# Editing a nanobody against a universal stress protein

The starting design is a nanobody modelled against a universal stress protein family member from Geodermatophilaceae.

Target: MTSPPTTPPVVVGYVPNAQGRAALQHGIAEARLRGTGVLVANSAGSDGFADAKRIGEEDDAELQRELAASGVPFEVRRLGSQRSPSEHLVDLAEEVGAPLLVIGLRQRSLVGKLIMGSNAQRILLDATVPVLAVKAS

Starting nanobody: EVQLQESGGGLVQAGGSLRLSCAASGSLSSFSRMGWYRQAPGKQREVVAVIFLLGWTNYVDSVKGRFTISRDNAKNTVYLQMNSLKPEDTAVYYCNVAPRGFIGDREWGKGTLVTVSS

This is the structural model for those sequences.
């Protein structure tokens, strides 16, 4: 049994889709390289529909299992449906003193063009820590 | 609803030490983050130190190496050990907890006054 690392955690913006899982895997890898853990902001099930809440619980359980299997220390923060995910992520990363904020970029279209949503744009403009943006593999 | 009770403030000479405590009670018995903030006369309230559930901490630069934040999760209590106190540390100290995934409606204590004489 050991104390958590003194090095601040890598912060990961997670959604339960291909780019969110890529961000999680890269965040875990970065945490290992740095000798620290991950602080994951989980937006699953953050909308107001009843089916979304049940889906969010299932996705959260899967996330918890993956993090537990990763071997790095971890903490998951759930995001409320009424707040901007980009603002939460930027604030969380600054508050914990994260060395890195990892986010996923949606990659789609027949021509392979990246589509950058408003949350990713806002994070890149507003973050006070380095941002690693990853595409789905 | 959360109730916060700070204690441990007082008058101390420069170079001295104090230990602040804040017990949280109510429906938020498991917090992800707890923290200490301070407000000197005529100034805005500033973060002093925060601690996350797994023990990650962060401090404002002016207190690094002198102050130590810690938590007892079984008691829902956060502590601030303040060593090598300076007159510029004089302020009302507040504890605060941030509910998981919620911004805005933070619960603040009444504060405890720390006065550091030269």
């Amino acid at each position: 049994m050991t104390s958590p690392p003194t090095t601040p955690p890598v912060v990961v913006g997670y959604v339960p889709n291909a780019q969110g899982r890529a961000a999680l895997q890269h965040g875990i890898a970065e945490a290992r390289l740095r000798g620290t853990g991950v602080l994951v902001a989980n937006s699953a099930g953050s909308d107001g529909f009843a089916d979304a809440k049940r889906i969010g619980e299932e996705d959260d359980a899967e996330l918890q299992r993956e993090l537990a299997a990763s071997g790095v220390p971890f903490e998951v923060r759930r995001l409320g449906s009424q707040r901007s995910p980009s603002e939460h992520l930027v604030d969380l990363a600054e508050e914990v003193g994260a060395p890195l904020l990892v986010i996923g970029l949606r990659q789609r279209s027949l021509v392979g063009k990246l589509i950058m949503g408003s949350n990713a744009q806002r994070i890149l403009l507003d973050a006070t820590v380095p941002v690693l943006a990853v595409k789905a593999s | 609803e959360v109730q916060l009770q700070e204690s441990g403030g007082g008058l101390v000479q420069a170079g001295g030490s104090l230990r602040l405590s804040c017990a949280a009670s109510g429906s938020l018995s498991s917090f992800s983050r707890m923290g200490w903030y301070r407000q000197a006369p005529g100034k805005q309230r500033e973060v002093v130190a925060v601690i996350f559930l797994l023990g990650w901490t962060n401090y404002v630069d002016s207190v690094k190496g002198r102050f130590t934040i810690s938590r007892d999760n079984a008691k829902n209590t956060v502590y601030l050990q303040m060593n090598s106190l300076k007159p510029e540390d004089t302020a009302v100290y507040y504890c605060n907890v941030a509910p998981r995934g919620f911004i805005g409606d933070r619960e603040w204590g009444k504060g405890t006054l720390v006065t550091v004489s030269s």

Numbering is sequential along each chain. The nanobody's CDR2 lies across the target's surface: F52 rests on L39, L92, E95 and V96, L54 on P73 and F74, and W56 on P9 and G37. In CDR1, R33 forms a salt bridge with target E95, while I103 in CDR3 leans on target H88.

All structures and binding changes here are computed, not measured. Each step edits the template, the best design so far. Edited residues always belong to the nanobody, and their partners to the target.

## Step 1: S32→G, F52→L, G101→S

Problem: S32 grazes E75 and R77, G101 grazes R77 and R78, and F52 covers the patch around L92. What do these three edits change?

Solution: Predicted binding is essentially unchanged, and the template stays. L52 keeps only V96 of the old partners but reaches P9, and nanobody W56 gains P8, which may compensate.

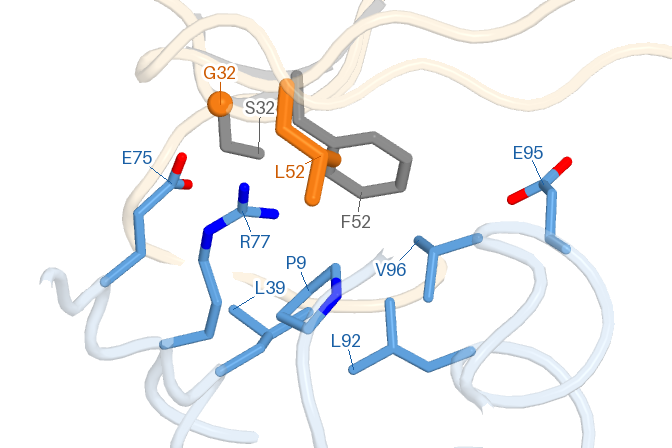
F52→L and S32→G near target L39, E75, R77 and V96, with old side chains gray, new ones orange and target residues blue. Each close-up shows one of several predicted models, with close polar atoms joined by dashes; the text follows the consensus of the predictions, so the two can differ.

## Step 2: S32→Y

Problem: S32 only brushes E75 and R77. How does a large aromatic side chain fare there?

Solution: Predicted binding is sharply reduced, so the edit is dropped. The model finds no reliable placement for the nanobody, leaving no contacts to explain why.

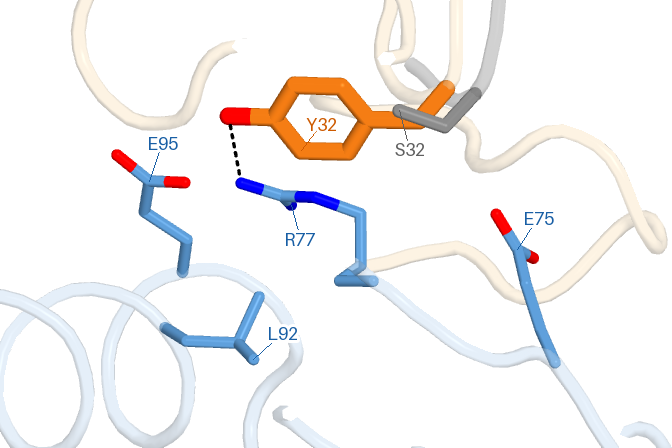
S32→Y with target E75, R77, L92 and E95.

## Step 3: A98→D

Problem: A98, in CDR3, has no lasting contact with the target. Does a negative charge here matter?

Solution: The modelled interface improves, and this becomes the template. D98 lies against R77 and forms a salt bridge with it. Nanobody F102 now meets R78, and I103 makes a backbone-to-backbone hydrogen bond with that arginine. The charge pair probably anchors CDR3 beside the target's strand.

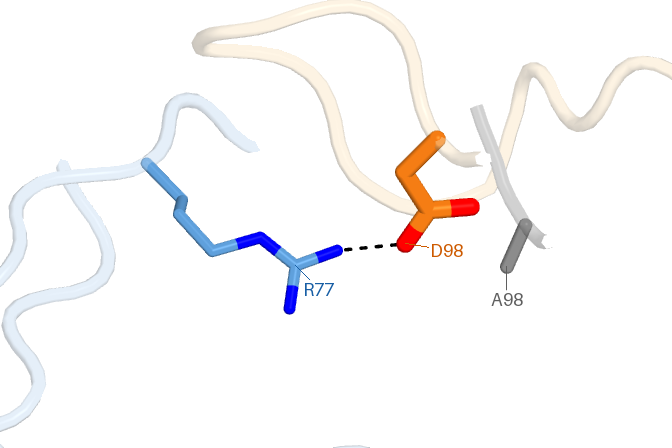
A98→D beside target R77.

## Step 4: S32→Y, G101→D, F102→Q

Problem: In this template S32 hydrogen-bonds to R77, G101 pairs backbones with R78, and F102 rests on R78. What happens when all three change?

Solution: Predicted binding is stronger, and all three edits carry forward. Y32 lies on E75 and R77. D101 keeps the backbone pairing and adds a salt bridge to R78, Q102 hydrogen-bonds to R78, and both make backbone hydrogen bonds to R77.

Acidic and polar groups plausibly suit these arginines, though no single edit can claim the gain. The tyrosine that fails in step 2 is accommodated here, so its surroundings seem to matter.

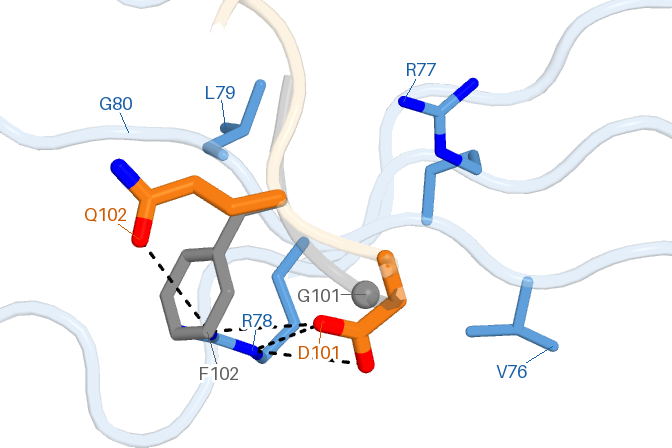
G101→D and F102→Q along target R77, R78 and G80.

## Step 5: Y32→Q, F52→L, W56→I, I103→T

Problem: Y32 covers E75 and R77, F52 the L92 patch, W56 P9 and G37, and I103 R77, R78 and H88. What follows from shrinking all four?

Solution: The modelled interface deteriorates badly, with no dependable pose, and the template stands. Losing so much nonpolar surface is a likely cause, but the blame cannot be divided.

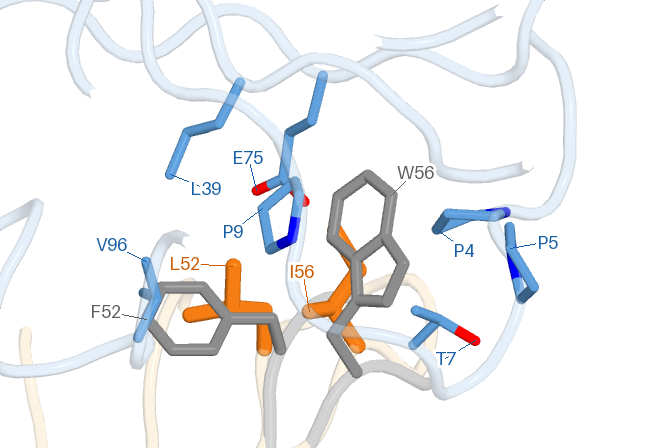
W56→I and F52→L near target T7, P9, L39 and V96.

## Step 6: L53→V, D101→G, Q102→Y

Problem: L53 makes a backbone hydrogen bond to E75, while D101 and Q102 bond to R77 and R78. How do valine, glycine and tyrosine compare?

Solution: The variant is far inferior by the score and is set aside. V53 touches E75 and Y102 rests on R78 and G80, but G101 merely skims the arginines. Nanobody I103 gains contacts, apparently too little to replace the lost salt bridge and hydrogen bonds.

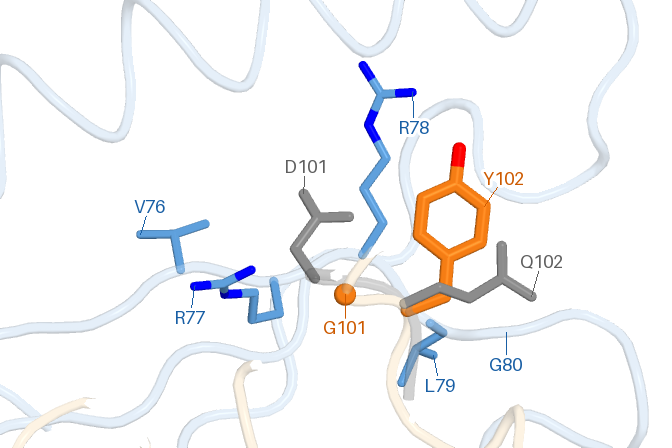
Q102→Y and D101→G beside target R77, R78 and G80.

## Step 7: R33→K

Problem: R33 lies against E95 and pairs with its charge. Is lysine equivalent?

Solution: Predicted binding is much weaker, so the template keeps arginine. K33 retains the salt bridge but sits near the positive R77, and nanobody D101 loses its backbone bonds to R77 and R78. Repulsion may be unsettling CDR3 in this setting.

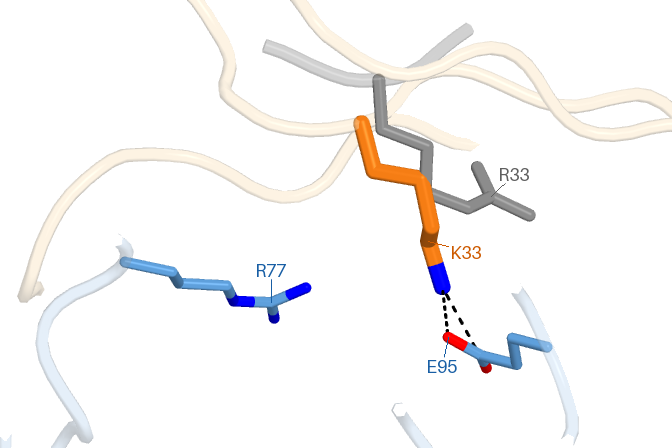
R33→K with target R77 and E95.

## Step 8: R33→K, L53→R, T57→S, R106→E

Problem: R33 and R106 both form salt bridges with E95, L53 has its backbone bond to E75, and T57 grazes V96. What does this reshuffle of charges do?

Solution: Predicted binding is improved, and all four edits enter the template. K33 pairs with E95, this time without crowding R77. R53 and S57 make only glancing contact, E106 has no consistent partner, and nanobody I103 gains A41.

Removing the positive charge at 106 may let lysine settle differently, but the contacts do not clearly explain the gain.

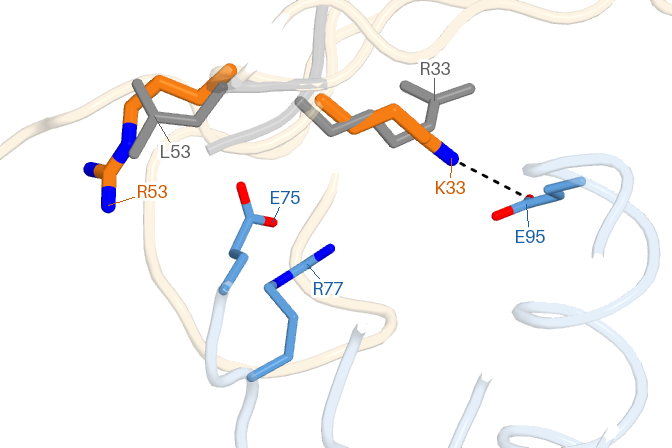
R33→K and L53→R near target E75, R77 and E95.

## Step 9: V50→A, F52→L, R100→Y

Problem: V50 brushes E95, R100 brushes R77, and F52 sits on L39, L92 and V96. What comes of two smaller side chains and a new ring?

Solution: Predicted binding falls steeply, no trustworthy pose emerges, and the edits are discarded. Since step 1 tolerates L52, that edit is not clearly the cause.

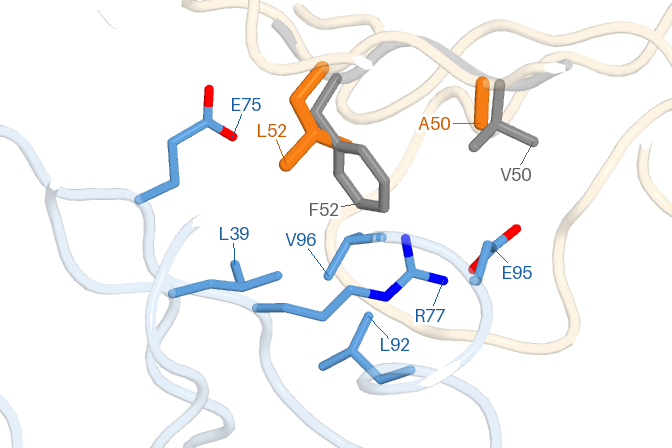
F52→L and V50→A near target L39, L92, E95 and V96.

## Step 10: V50→K, G55→H, D101→M, G104→L

Problem: V50 and G104 lightly touch E95 and H88 respectively, G55 makes a backbone hydrogen bond to T6, and D101 grips R78. How do bulkier residues fare?

Solution: The design is greatly inferior by the score and cannot be docked with confidence, so the template remains. Methionine cannot form the salt bridge, and replacing two glycines may strain the loops.

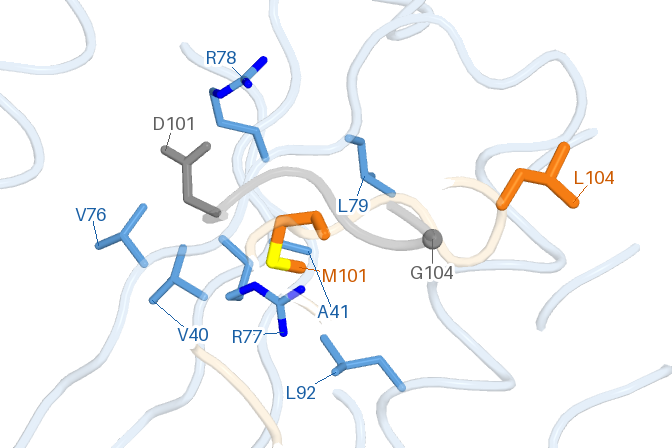
D101→M and G104→L near target R77, R78 and L92, with the variant laid onto the template's pose.

## Step 11: L28→I

Problem: L28, in CDR1, has no regular partner on the target. Does moving its branch point matter?

Solution: Predicted binding is about the same, and L28 is kept. I28 also stays off the interface. New contacts elsewhere, including a salt bridge from nanobody R53 to E75, bring no clear benefit.

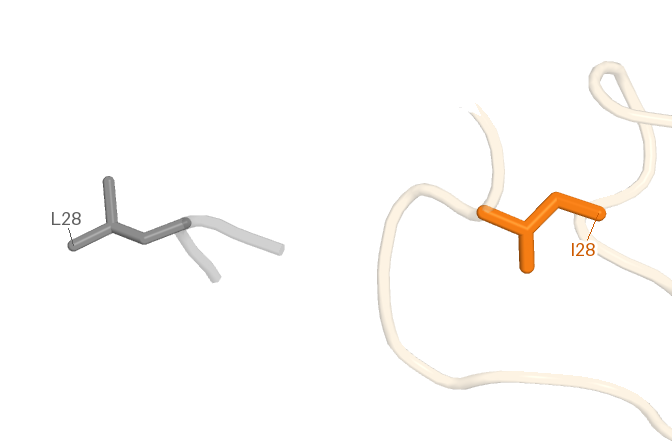
L28→I, with the old binder laid onto the new pose and no target residue close enough to draw.

## Step 12: F52→L, R100→F, D101→S

Problem: F52 spans L39, L92 and V96, R100 skims R77, and D101 binds R78 through both charge and backbone. What do these replacements do?

Solution: The modelled interface deteriorates markedly, and the template is retained. The nanobody shifts: L52 holds only V96, F100 grazes R78, and S101 loses regular contact. Loosening two anchors together probably accounts for it.

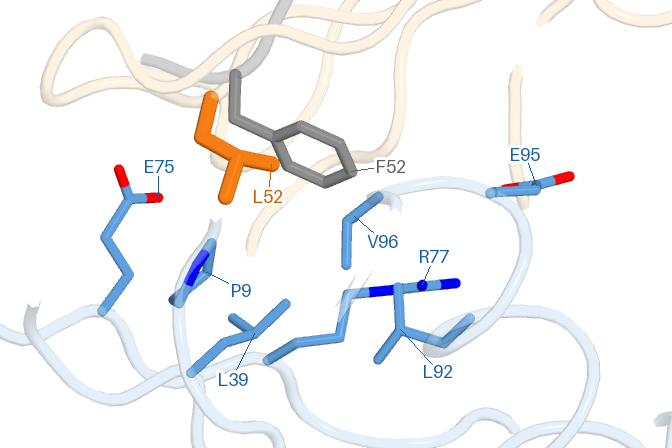
F52→L among target L39, L92, E95 and V96.

## Step 13: Y32→S

Problem: Y32 lies across E75 and R77. What does restoring the original serine do?

Solution: Predicted binding is far weaker, so tyrosine stays. S32 hydrogen-bonds to R77, but nanobody D101 loses its salt bridge to R78. This single edit shows that the template depends on Y32, perhaps because the ring steadies the strand contacts of the redesigned CDR3.

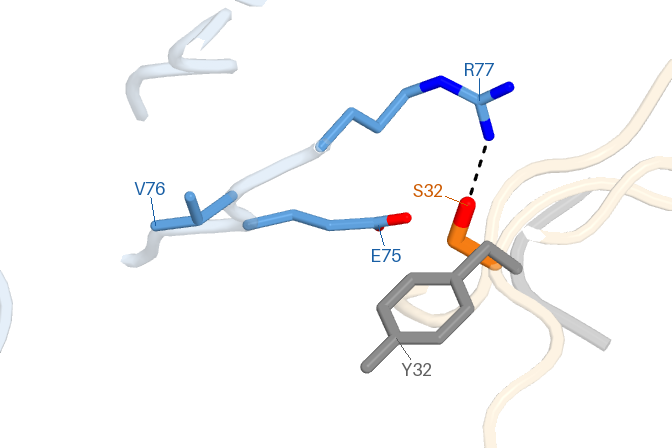
Y32→S beside target E75, V76 and R77.

## Step 14: Y32→F, R53→N, L54→K, D101→E

Problem: Y32 rests on E75 and R77, R53 brushes E75, L54 covers P73 and F74, and D101 pairs with R78. How does this set compare?

Solution: Predicted binding is heavily reduced, and nothing carries forward. F32 additionally reaches L39 and L92, and K54 meets F74 and E75. However, E101 only grazes R78, and nanobody I103 loses its backbone pairing there. Glutamate may be too long, though the other edits could contribute.

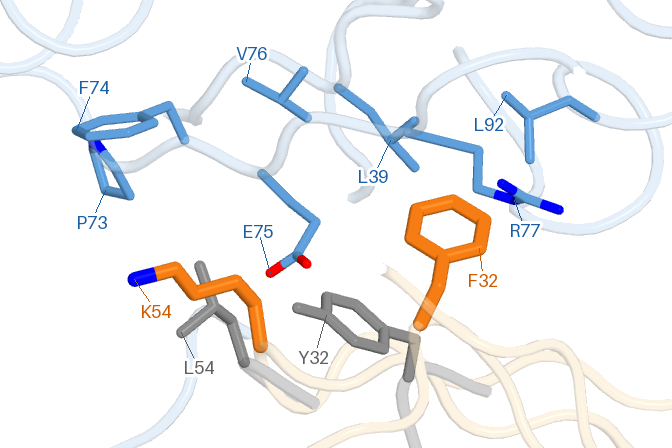
Y32→F and L54→K near target L39, P73, F74, E75 and R77.

## Step 15: Y32→R, D98→T, G104→A

Problem: Y32 and D98 both contact R77, the latter by a salt bridge, while G104 skims H88. What is the effect of changing them together?

Solution: The variant is far inferior by the score, with no credible pose, and the template holds. Removing an acid and adding a positive charge near R77 plausibly disfavors docking.

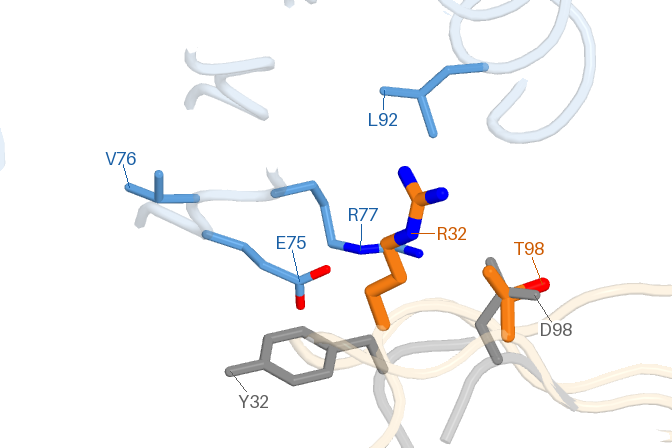
Y32→R and D98→T near target E75 and R77, with the variant laid onto the template's pose.

## Step 16: Y32→S, R100→E, D101→G, Q102→Y

Problem: Y32, D101 and Q102 all engage the R77–R78 stretch, while R100 just brushes R77. What happens if the acid moves to position 100?

Solution: Predicted binding is much weaker, and the template is unchanged. S32 makes no lasting contact and E100 only grazes R78. G101 keeps the backbone pairing and Y102 rests on R78, but nanobody I103 loses several partners. The relocated acid apparently cannot offset these losses.

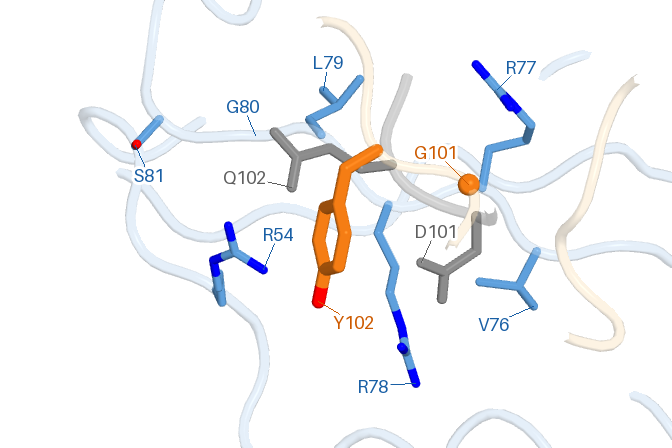
Q102→Y and D101→G near target R77, R78 and G80.

## The final design

The best design is the template from step 8, with a confidently modelled interface and far stronger predicted binding than the start. It carries S32→Y, R33→K, L53→R, T57→S, A98→D, G101→D, F102→Q and R106→E.

Final nanobody: EVQLQESGGGLVQAGGSLRLSCAASGSLSSFYKMGWYRQAPGKQREVVAVIFRLGWSNYVDSVKGRFTISRDNAKNTVYLQMNSLKPEDTAVYYCNVDPRDQIGDEEWGKGTLVTVSS

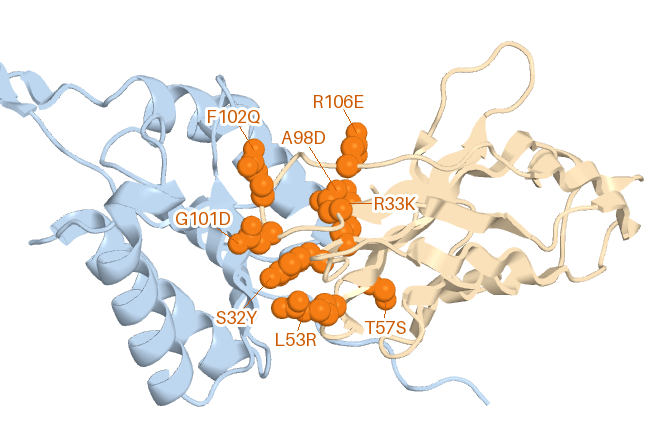
The final complex, with the target pale blue, the nanobody pale orange and side chains that differ from the start as orange spheres.

## What this target wants

The predictions favor acidic and polar partners for target R77 and R78: aspartates at nanobody positions 98 and 101 and glutamine at 102, with I103 pairing along the strand's backbone. With that CDR3 in place, they favor tyrosine at 32.

The best models also keep a positive residue at 33 facing target E95, and large nonpolar side chains at 52, 54 and 56 over the surface formed by target P9, L39, F74, L92 and V96.

They disfavor positive charge crowding target R77, stripping several large side chains at once, and replacing D101, although it is only ever replaced alongside other edits. Context matters throughout: Y32 and K33 each sharply reduce predicted binding when introduced alone, yet both belong to the best design.